Designing a minibinder for a BadM/Rrf2 family regulator

The target is a BadM/Rrf2 family transcriptional regulator from Ktedonobacteria.

Target sequence: MSGNSRLTLAVHTLTWMARRMANYGDQYDFSTSREIAESVNTNPVILRELLGMMEKQHLVRVQRGSNAGWKLARKPEEITLLEVYQVVKPHTMFTLHHTPPNPQCPIGCGIGSALQGIYANVQDAMEQELARTTIADVLRDTLASTATLSRQNE

Starting binder: NRYRRQIRKVKEALIEKRIQLADLLHDLRILRRSEKKKRKRARKAIRKTKREIRALERELKRLKRLARRSNGHGGGGGDDVR

Predicted complex (target, then binder):
Amino acid sequence: MSGNSRLTLAVHTLTWMARRMANYGDQYDFSTSREIAESVNTNPVILRELLGMMEKQHLVRVQRGSNAGWKLARKPEEITLLEVYQVVKPHTMFTLHHTPPNPQCPIGCGIGSALQGIYANVQDAMEQELARTTIADVLRDTLASTATLSRQNE
Amino acid sequence: NRYRRQIRKVKEALIEKRIQLADLLHDLRILRRSEKKKRKRARKAIRKTKREIRALERELKRLKRLARRSNGHGGGGGDDVR
């Protein structure tokens, strides 16, 4: 129950940046890793790795030097969760046998091809769903949840 | 009624702006005192957000007064009681 997925941490980071863009308007500026880490509360090495991966794929911009920091490179409504997933995804979700099964067995012969087709359909469905949601959508849903929890606590 | 919809929209905007203000105040709290430029940006955003809240509060009062006057005046014209 303890690990944070790389997708979750990346989406949290981008959503936090989208909130700052909305809150600051014309005062929006680069944010330090320290500011981001205060919200995300994760290992700083992991956070810097994710920021680097997202920068390489043009989701965020970096500024070096005495005013170092990070900024969204694209509007939140233009960044899909699929794009974030593709930046940070590990290996494929499901893998076939490590060692090829016995080809002389009717089951061993055909099971890989059958499962590959099934796994491809699952992957496609998951990716289609991620493509329907943007960082702006996540921000909206996050703020709605915060408002609901605030009313429940008085 | 048109006033009811407008009142609801203003109340929703107030909730959003008050959350925005709380976020900005938190940002100012976590910034180091040595970060003078970032603190100045936060204070400027805070002042703007406070002005927007006051404007929405004034608009809410205005709409509530209009809704009361409309209800107080609107009692006698219809035949819907018969």

All structures and binding effects here are computed, and none has been measured.

1. Q: The starting binder is our template, the best design so far. Its D27, in helix 1, forms a salt bridge with target R20 and a hydrogen bond with Y24. Binder A42, in helix 2, touches that tyrosine, and R68 has no steady contact. May I ask whether D27H+A42V+R68F is bad news for binding? A: Neither good nor bad, by the prediction, so the template stays. H27 lies against target Y24 and hydrogen-bonds to it and to target E35, perhaps offsetting the lost salt bridge. V42 still touches the tyrosine, and F68 finds no partner.

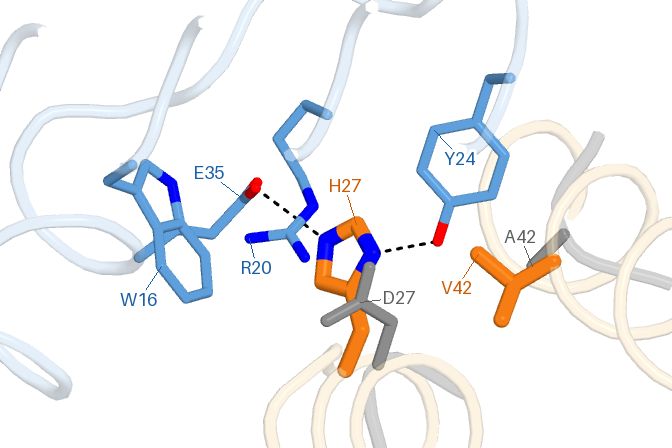
D27H and A42V near target R20, Y24 and E35, with old side chains gray, new ones orange and target residues blue. Here and below, any dashes link polar atoms that lie close in one sampled model; a bond that most other predictions lack is treated as absent in the text.

2. Q: Binder K38, in helix 2, hydrogen-bonds to the backbone of target F30 and pairs with target E35, while A42 meets target Y24. Does K38S+A42I help or hurt? A: It hurts predicted binding badly, leaving no reliable model of the complex. Serine probably cannot reach lysine's partners, and isoleucine may crowd the tyrosine.

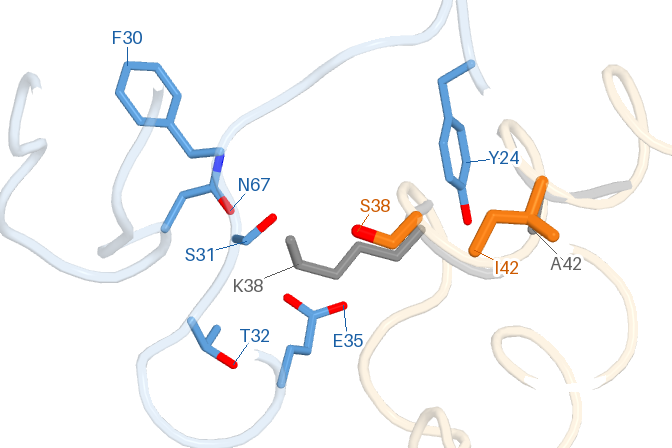
K38S and A42I, overlaid on the template's pose, near target Y24, F30 and E35.

3. Q: Binder D27 holds target R20 and Y24, while R41, in helix 2, rests against target Q27 and forms a salt bridge with D29. Assume D27A+R41Q were introduced. Is binding predicted to drop? A: Yes, sharply, and the binder cannot be placed with confidence. Two charged side chains go at once, and alanine offers no substitute hydrogen bond, which may be too much to lose.

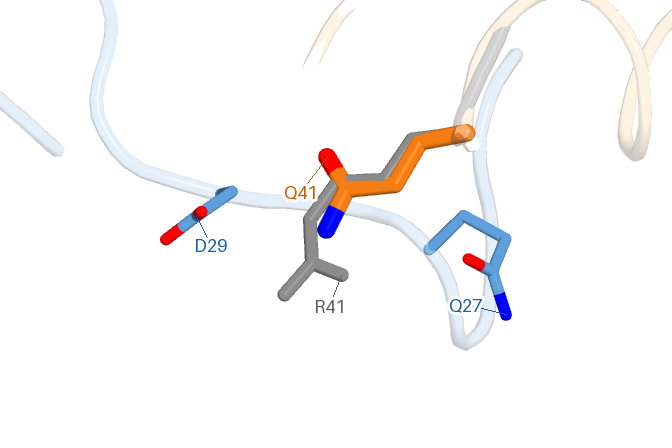
R41Q, overlaid on the template's pose, near target Q27 and D29.

4. Q: Binder Q20, in helix 1, touches target N23 and hydrogen-bonds to its backbone, and R41 pairs with target D29. What would you expect from Q20E+R41Y? A: Expect much weaker binding, with no trustworthy pose. Glutamate cannot donate glutamine's hydrogen bond, and a rigid ring may be a poor substitute for flexible arginine. Either could be responsible.

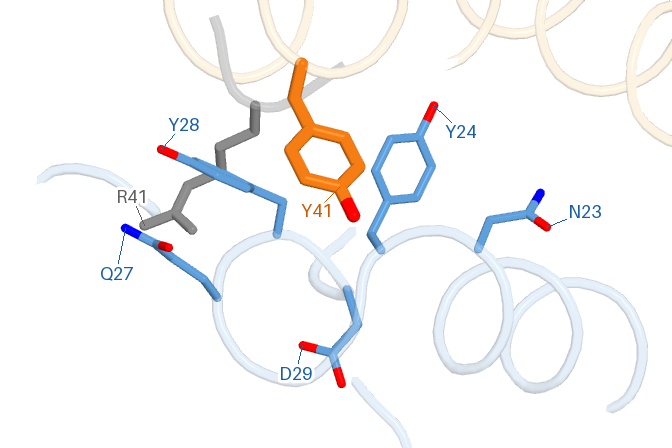
R41Y near target Y24, Q27 and D29.

5. Q: In the binder's loop between helices, R32 sits near the like-charged target R34, while E35 forms a salt bridge with it. Binder R41 pairs with target D29. Is R32D+E35D+R41H bad news? A: Yes, very bad news in the prediction, which settles on no clear arrangement. An acid at 32 ought to suit target R34, but the shorter D35 and H41 may fall short of their partners.

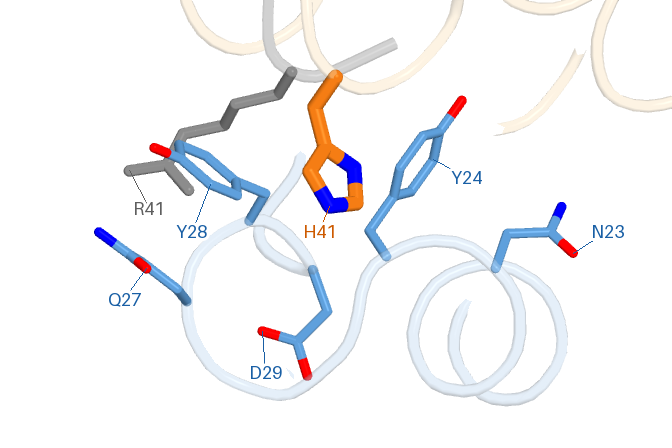
R41H near target Y24, Q27 and D29.

6. Q: Binder D23, in helix 1, forms a salt bridge with target R19, and V81, in the tail, has no lasting contact. Does D23E+V81I help or hurt? A: It helps predicted binding, and this design becomes the template. E23 keeps the salt bridge and adds a hydrogen bond to target N23. Since I81 stays out of contact, glutamate's extra reach is the likelier cause.

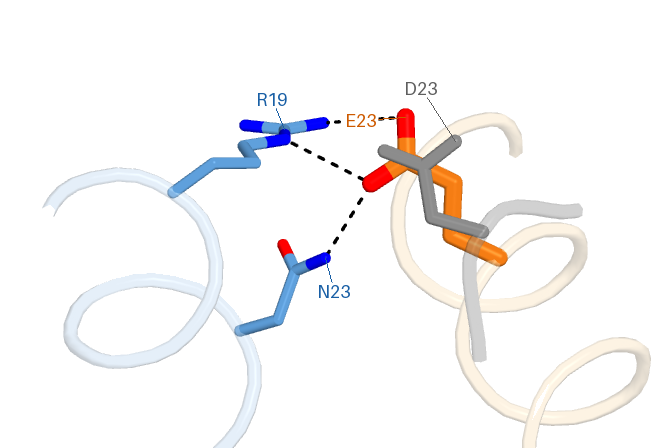
D23E near target R19 and N23.

7. Q: In this template, E16 in helix 1 pairs with target R19, and A45 in helix 2 touches target Y24. Assume E16M+A45F were introduced. Is binding predicted to drop? A: No, it is predicted to rise, and both mutations join the template. M16 trades the salt bridge for contact with target L143, and F45 spans target Y24 and Q27. Binder I15 and I19 also settle against the target helix bearing T146, A147 and R151. The added nonpolar contact plausibly outweighs the losses, which include the hydrogen bond from binder Q20.

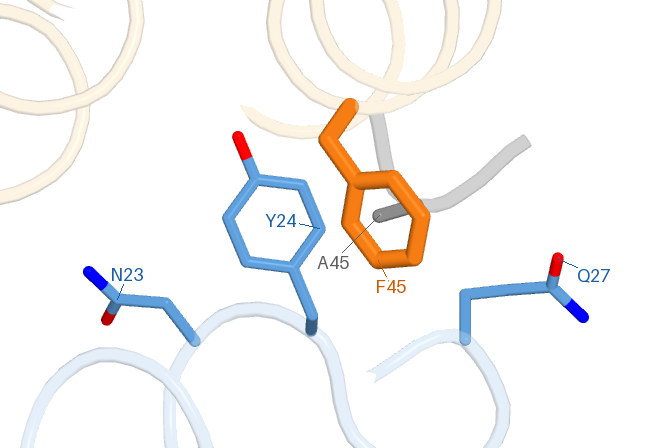
A45F near target N23, Y24 and Q27.

8. Q: Binder L24, in helix 1, leans on target Y24. Binder E35 pairs with target R34, though it also lies near the target's own E35. What would you expect from L24F+E35M? A: Expect far weaker binding, with no dependable pose. Methionine cannot form the salt bridge, which may matter more than relieving the repulsion. This design cannot separate that from the effect of the larger F24.

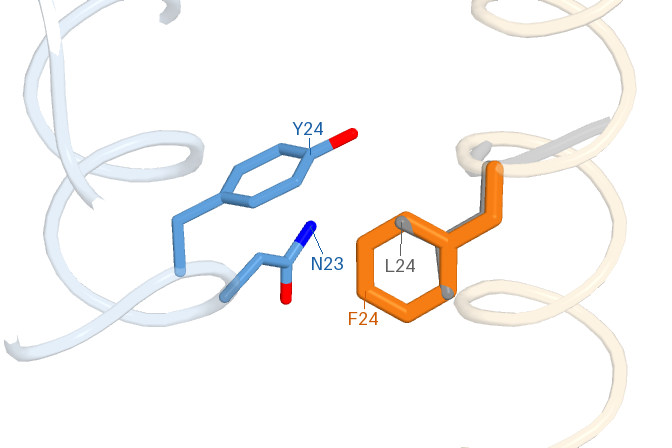
L24F near target N23 and Y24.

9. Q: Binder I15, in helix 1, nestles against target A147 and R151, and K38 holds target E35 and the F30 backbone. Might I ask whether I15S+K38Y is bad news? A: Yes, predicted binding falls steeply. Y38 touches target F30, T32 and N67 and hydrogen-bonds to the N67 backbone, but the salt bridge is gone. S15 makes no steady contact, and binder M16 and I19 lose their hold too, suggesting that the whole nonpolar patch loosens.

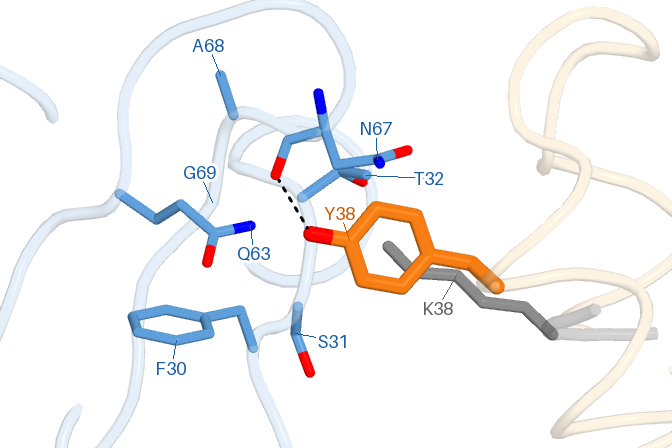
K38Y near target F30, T32 and N67.

10. Q: Binder E23 pairs with target R19 and hydrogen-bonds to N23, while L24 touches target Y24. Does E23A+L24N help or hurt? A: It hurts, according to the prediction. A23 still touches target R19 but makes neither polar bond, and N24 swaps nonpolar contact with the tyrosine for a hydrogen bond. Binder K38 also loses its backbone bond to target F30. The new hydrogen bond apparently cannot cover these losses.

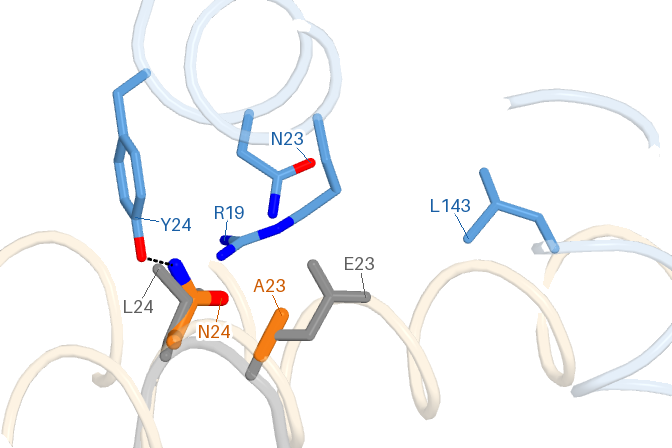
E23A and L24N near target R19, N23 and Y24.

11. Q: Binder E23 engages target R19 and N23. In helix 2, K37 only grazes target D29, as A42 does target Y24. Assume E23K+K37E+A42I were introduced. Is binding predicted to drop? A: Yes, greatly, and no convincing complex emerges. Both charge reversals put like charges near each other, K23 by target R19 and E37 by target D29, so repulsion is a likely cause. The bulk of I42 may contribute.

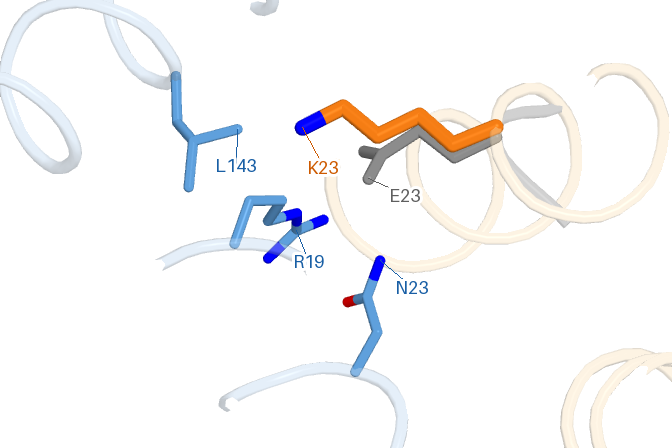
E23K, overlaid on the template's pose, near target R19 and N23.

12. Q: Binder I30, at the end of helix 1, touches target E35 and E38, and its backbone hydrogen-bonds to R34. Binder R41 and F45 both lie against target Y24 and Q27, with R41 bonded to the Q27 backbone and close to the like-charged R20. What would you expect from I30V+R41H+F45W? A: Expect much weaker binding. V30 loses target E35 and W45 loses target Q27, while H41 still touches Y24 and hydrogen-bonds to Q27. A poorer fit may be involved, but these modest changes do not fully explain so large a drop.

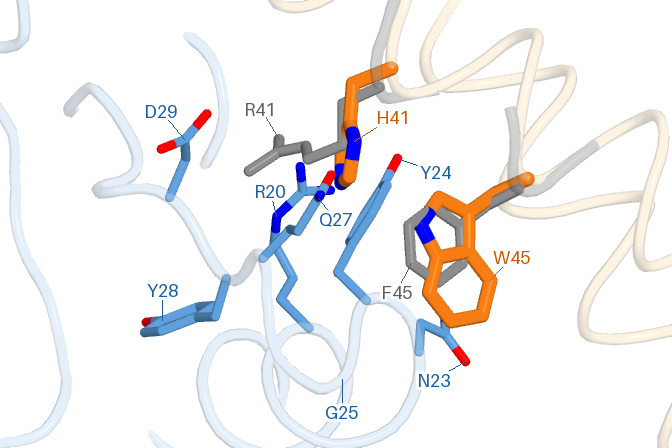
R41H and F45W near target Y24, Q27 and Y28.

13. Q: Binder D27 makes polar bonds to target R20 and Y24, and R41 lies along target Y24 and Q27. Is D27W+R41I bad news for binding? A: Yes, the prediction is weaker. W27 merely rests on target R20, and I41 touches target Y28 in place of arginine's partners. Nonpolar bulk seems a poor exchange for the polar bonds at these positions.

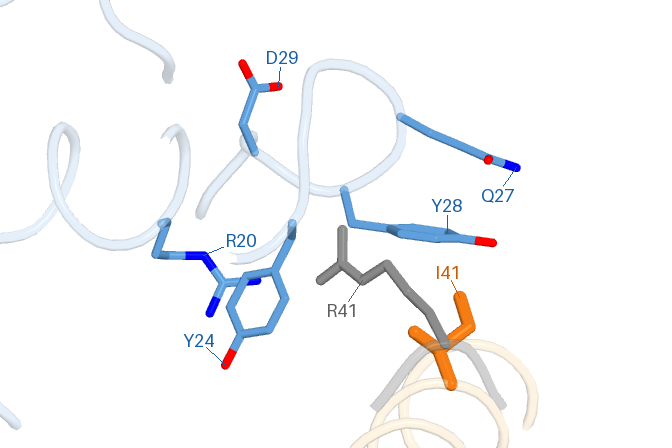
R41I near target Y24, Q27 and Y28.

14. Q: Binder R41 touches target Y24 and Q27 and bonds to the latter's backbone, while H73, in the tail, has no steady partner. Does R41K+H73P help or hurt? A: Neither, in the prediction, and the template stands. K41 keeps those contacts and forms a salt bridge with target D29, while P73 remains unengaged. One long, flexible, positive side chain appears to stand in for another.

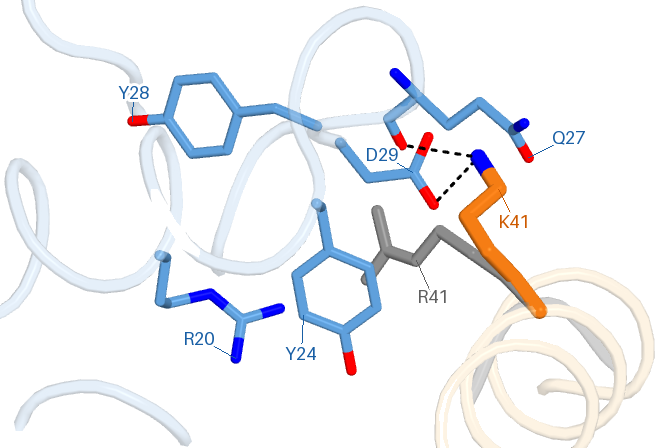
R41K near target Y24, Q27 and D29.

15. Q: Binder D27 holds target R20 and Y24, R32 lies against target R34 despite their like charges, and R41 meets target Y24 and Q27. Assume D27H+R32F+R41K were introduced. Is binding predicted to drop? A: No, it is predicted to stay level, so nothing is carried forward. H27 hydrogen-bonds to target R20, Y24 and E35, F32 touches R34 without charge repulsion, and K41 again reaches D29. The contacts look favorable and do not explain the lack of a gain.

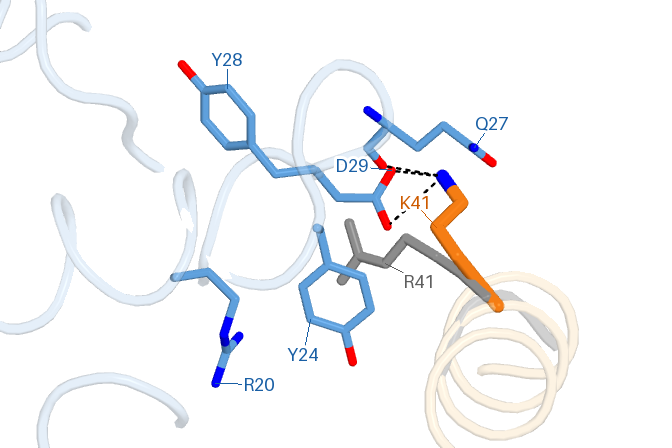
R41K near target R20, Y24, Q27 and D29.

16. Q: Binder I30 touches target E35 and E38, K38 bonds to target E35 and the F30 backbone, and R41 bonds to the target's Q27 backbone. What would you expect from I30Q+K38F+R41Y? A: Expect far weaker binding. Q30 keeps only its backbone bond to target R34. F38 rests against target Y28 and F30, and Y41 against Q27 and Y28, but the old polar bonds disappear. Ring contacts seem unable to replace them, and every design that changes K38 has fared badly.

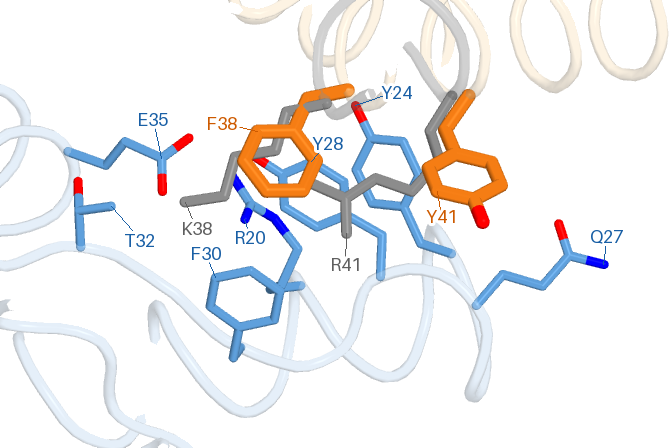
R41Y and K38F near target Q27, Y28, F30 and E35.

17. Q: Binder Q20 touches target N23, while R41 and F45 share target Y24 and Q27. May I ask whether Q20A+R41Q+F45Y is bad news? A: Neither good nor bad, as computed, and the template is kept. A20 only brushes the target, Q41 touches target Q27 and Y28, and Y45 meets Y24 and Y28 and hydrogen-bonds to the G25 backbone. New contacts around target Y28 may offset hydrogen bonds lost by binder E23 and D27. Position 41 can thus do without a charge in this setting, which casts more suspicion on D27A in design 3.

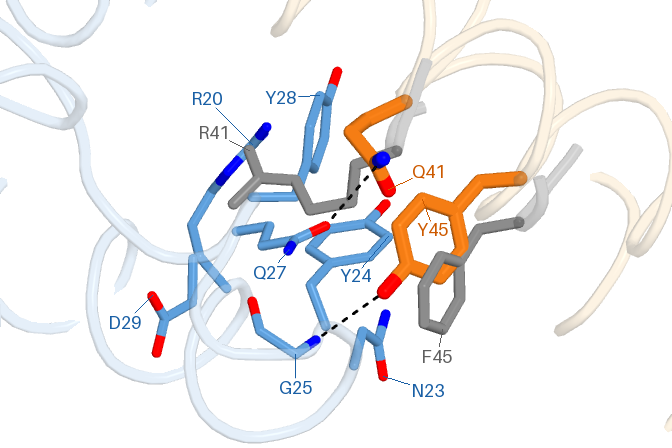
R41Q and F45Y near target Y24, G25, Q27 and Y28.

18. Q: Binder E12, in helix 1, has no steady contact, L24 touches target Y24, and D27 bonds to target R20 and Y24. Does E12D+L24F+D27H help or hurt? A: It helps predicted binding, and all three mutations enter the template. D12 forms a salt bridge with target R151, F24 covers N23 and Y24, and H27 hydrogen-bonds to R20, Y24 and E35. Binder Q20 and R41 also regain polar bonds to target N23 and D29, respectively. Earlier designs with H27 were level, so the gain may come from its companions or from the combination. The tolerance of F24 here also points to E35M as the trouble in design 8.

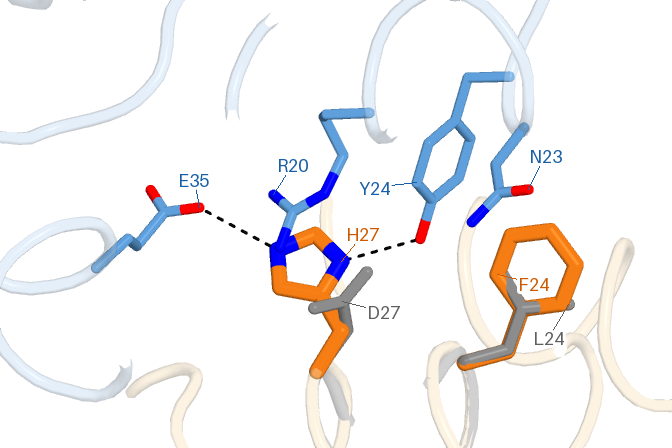
D27H and L24F near target R20, N23, Y24 and E35.

19. Q: Binder I15 sits against target A147 and R151, and binder E35 pairs with target R34 while lying near target E35. Assume I15V+E35Y were introduced. Is binding predicted to drop? A: Yes, heavily, with no credible pose. Tyrosine gives up the salt bridge, and valine may fill the nonpolar site less well. Both positions have changed only in designs that fared badly, though never alone.

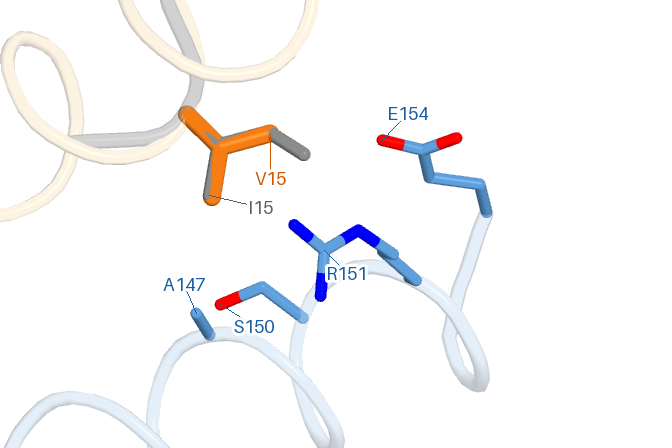
I15V, overlaid on the template's pose, near target A147 and R151.

The best design overall is design 18, which carries E12D+E16M+D23E+L24F+D27H+A45F+V81I relative to the start. It is predicted to bind far better than the starting binder, and its interface is modelled with confidence.

Final binder: NRYRRQIRKVKDALIMKRIQLAEFLHHLRILRRSEKKKRKRARKFIRKTKREIRALERELKRLKRLARRSNGHGGGGGDDIR

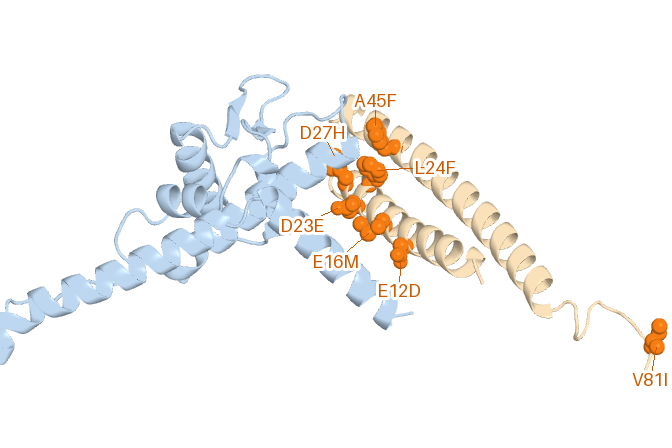
The whole final complex, with the target pale blue, the binder pale orange and side chains that differ from the start as orange spheres.

What does this target want from a binder? Along helix 1, the predictions favor nonpolar I15, M16 and I19 against target L143, T146 and A147, flanked by acids: D12 for target R151 and E23 for target R19. Around target Y24 they favor aromatic rings at binder positions 24 and 45, with a hydrogen-bonding residue such as histidine at 27. Further along, they favor keeping binder I30 against the target's glutamates, binder E35 for target R34, and K38 for target E35 and the F30 backbone. Position 41 suits a flexible polar side chain: arginine, lysine or, in one setting, glutamine.

The predictions disfavor shrinking binder I15, removing or reversing the charge at 23, replacing I30, E35 or K38, and putting alanine or tryptophan at 27, a ring or isoleucine at 41, or isoleucine at 42. Because every design combines mutations, these preferences for single positions remain inferences.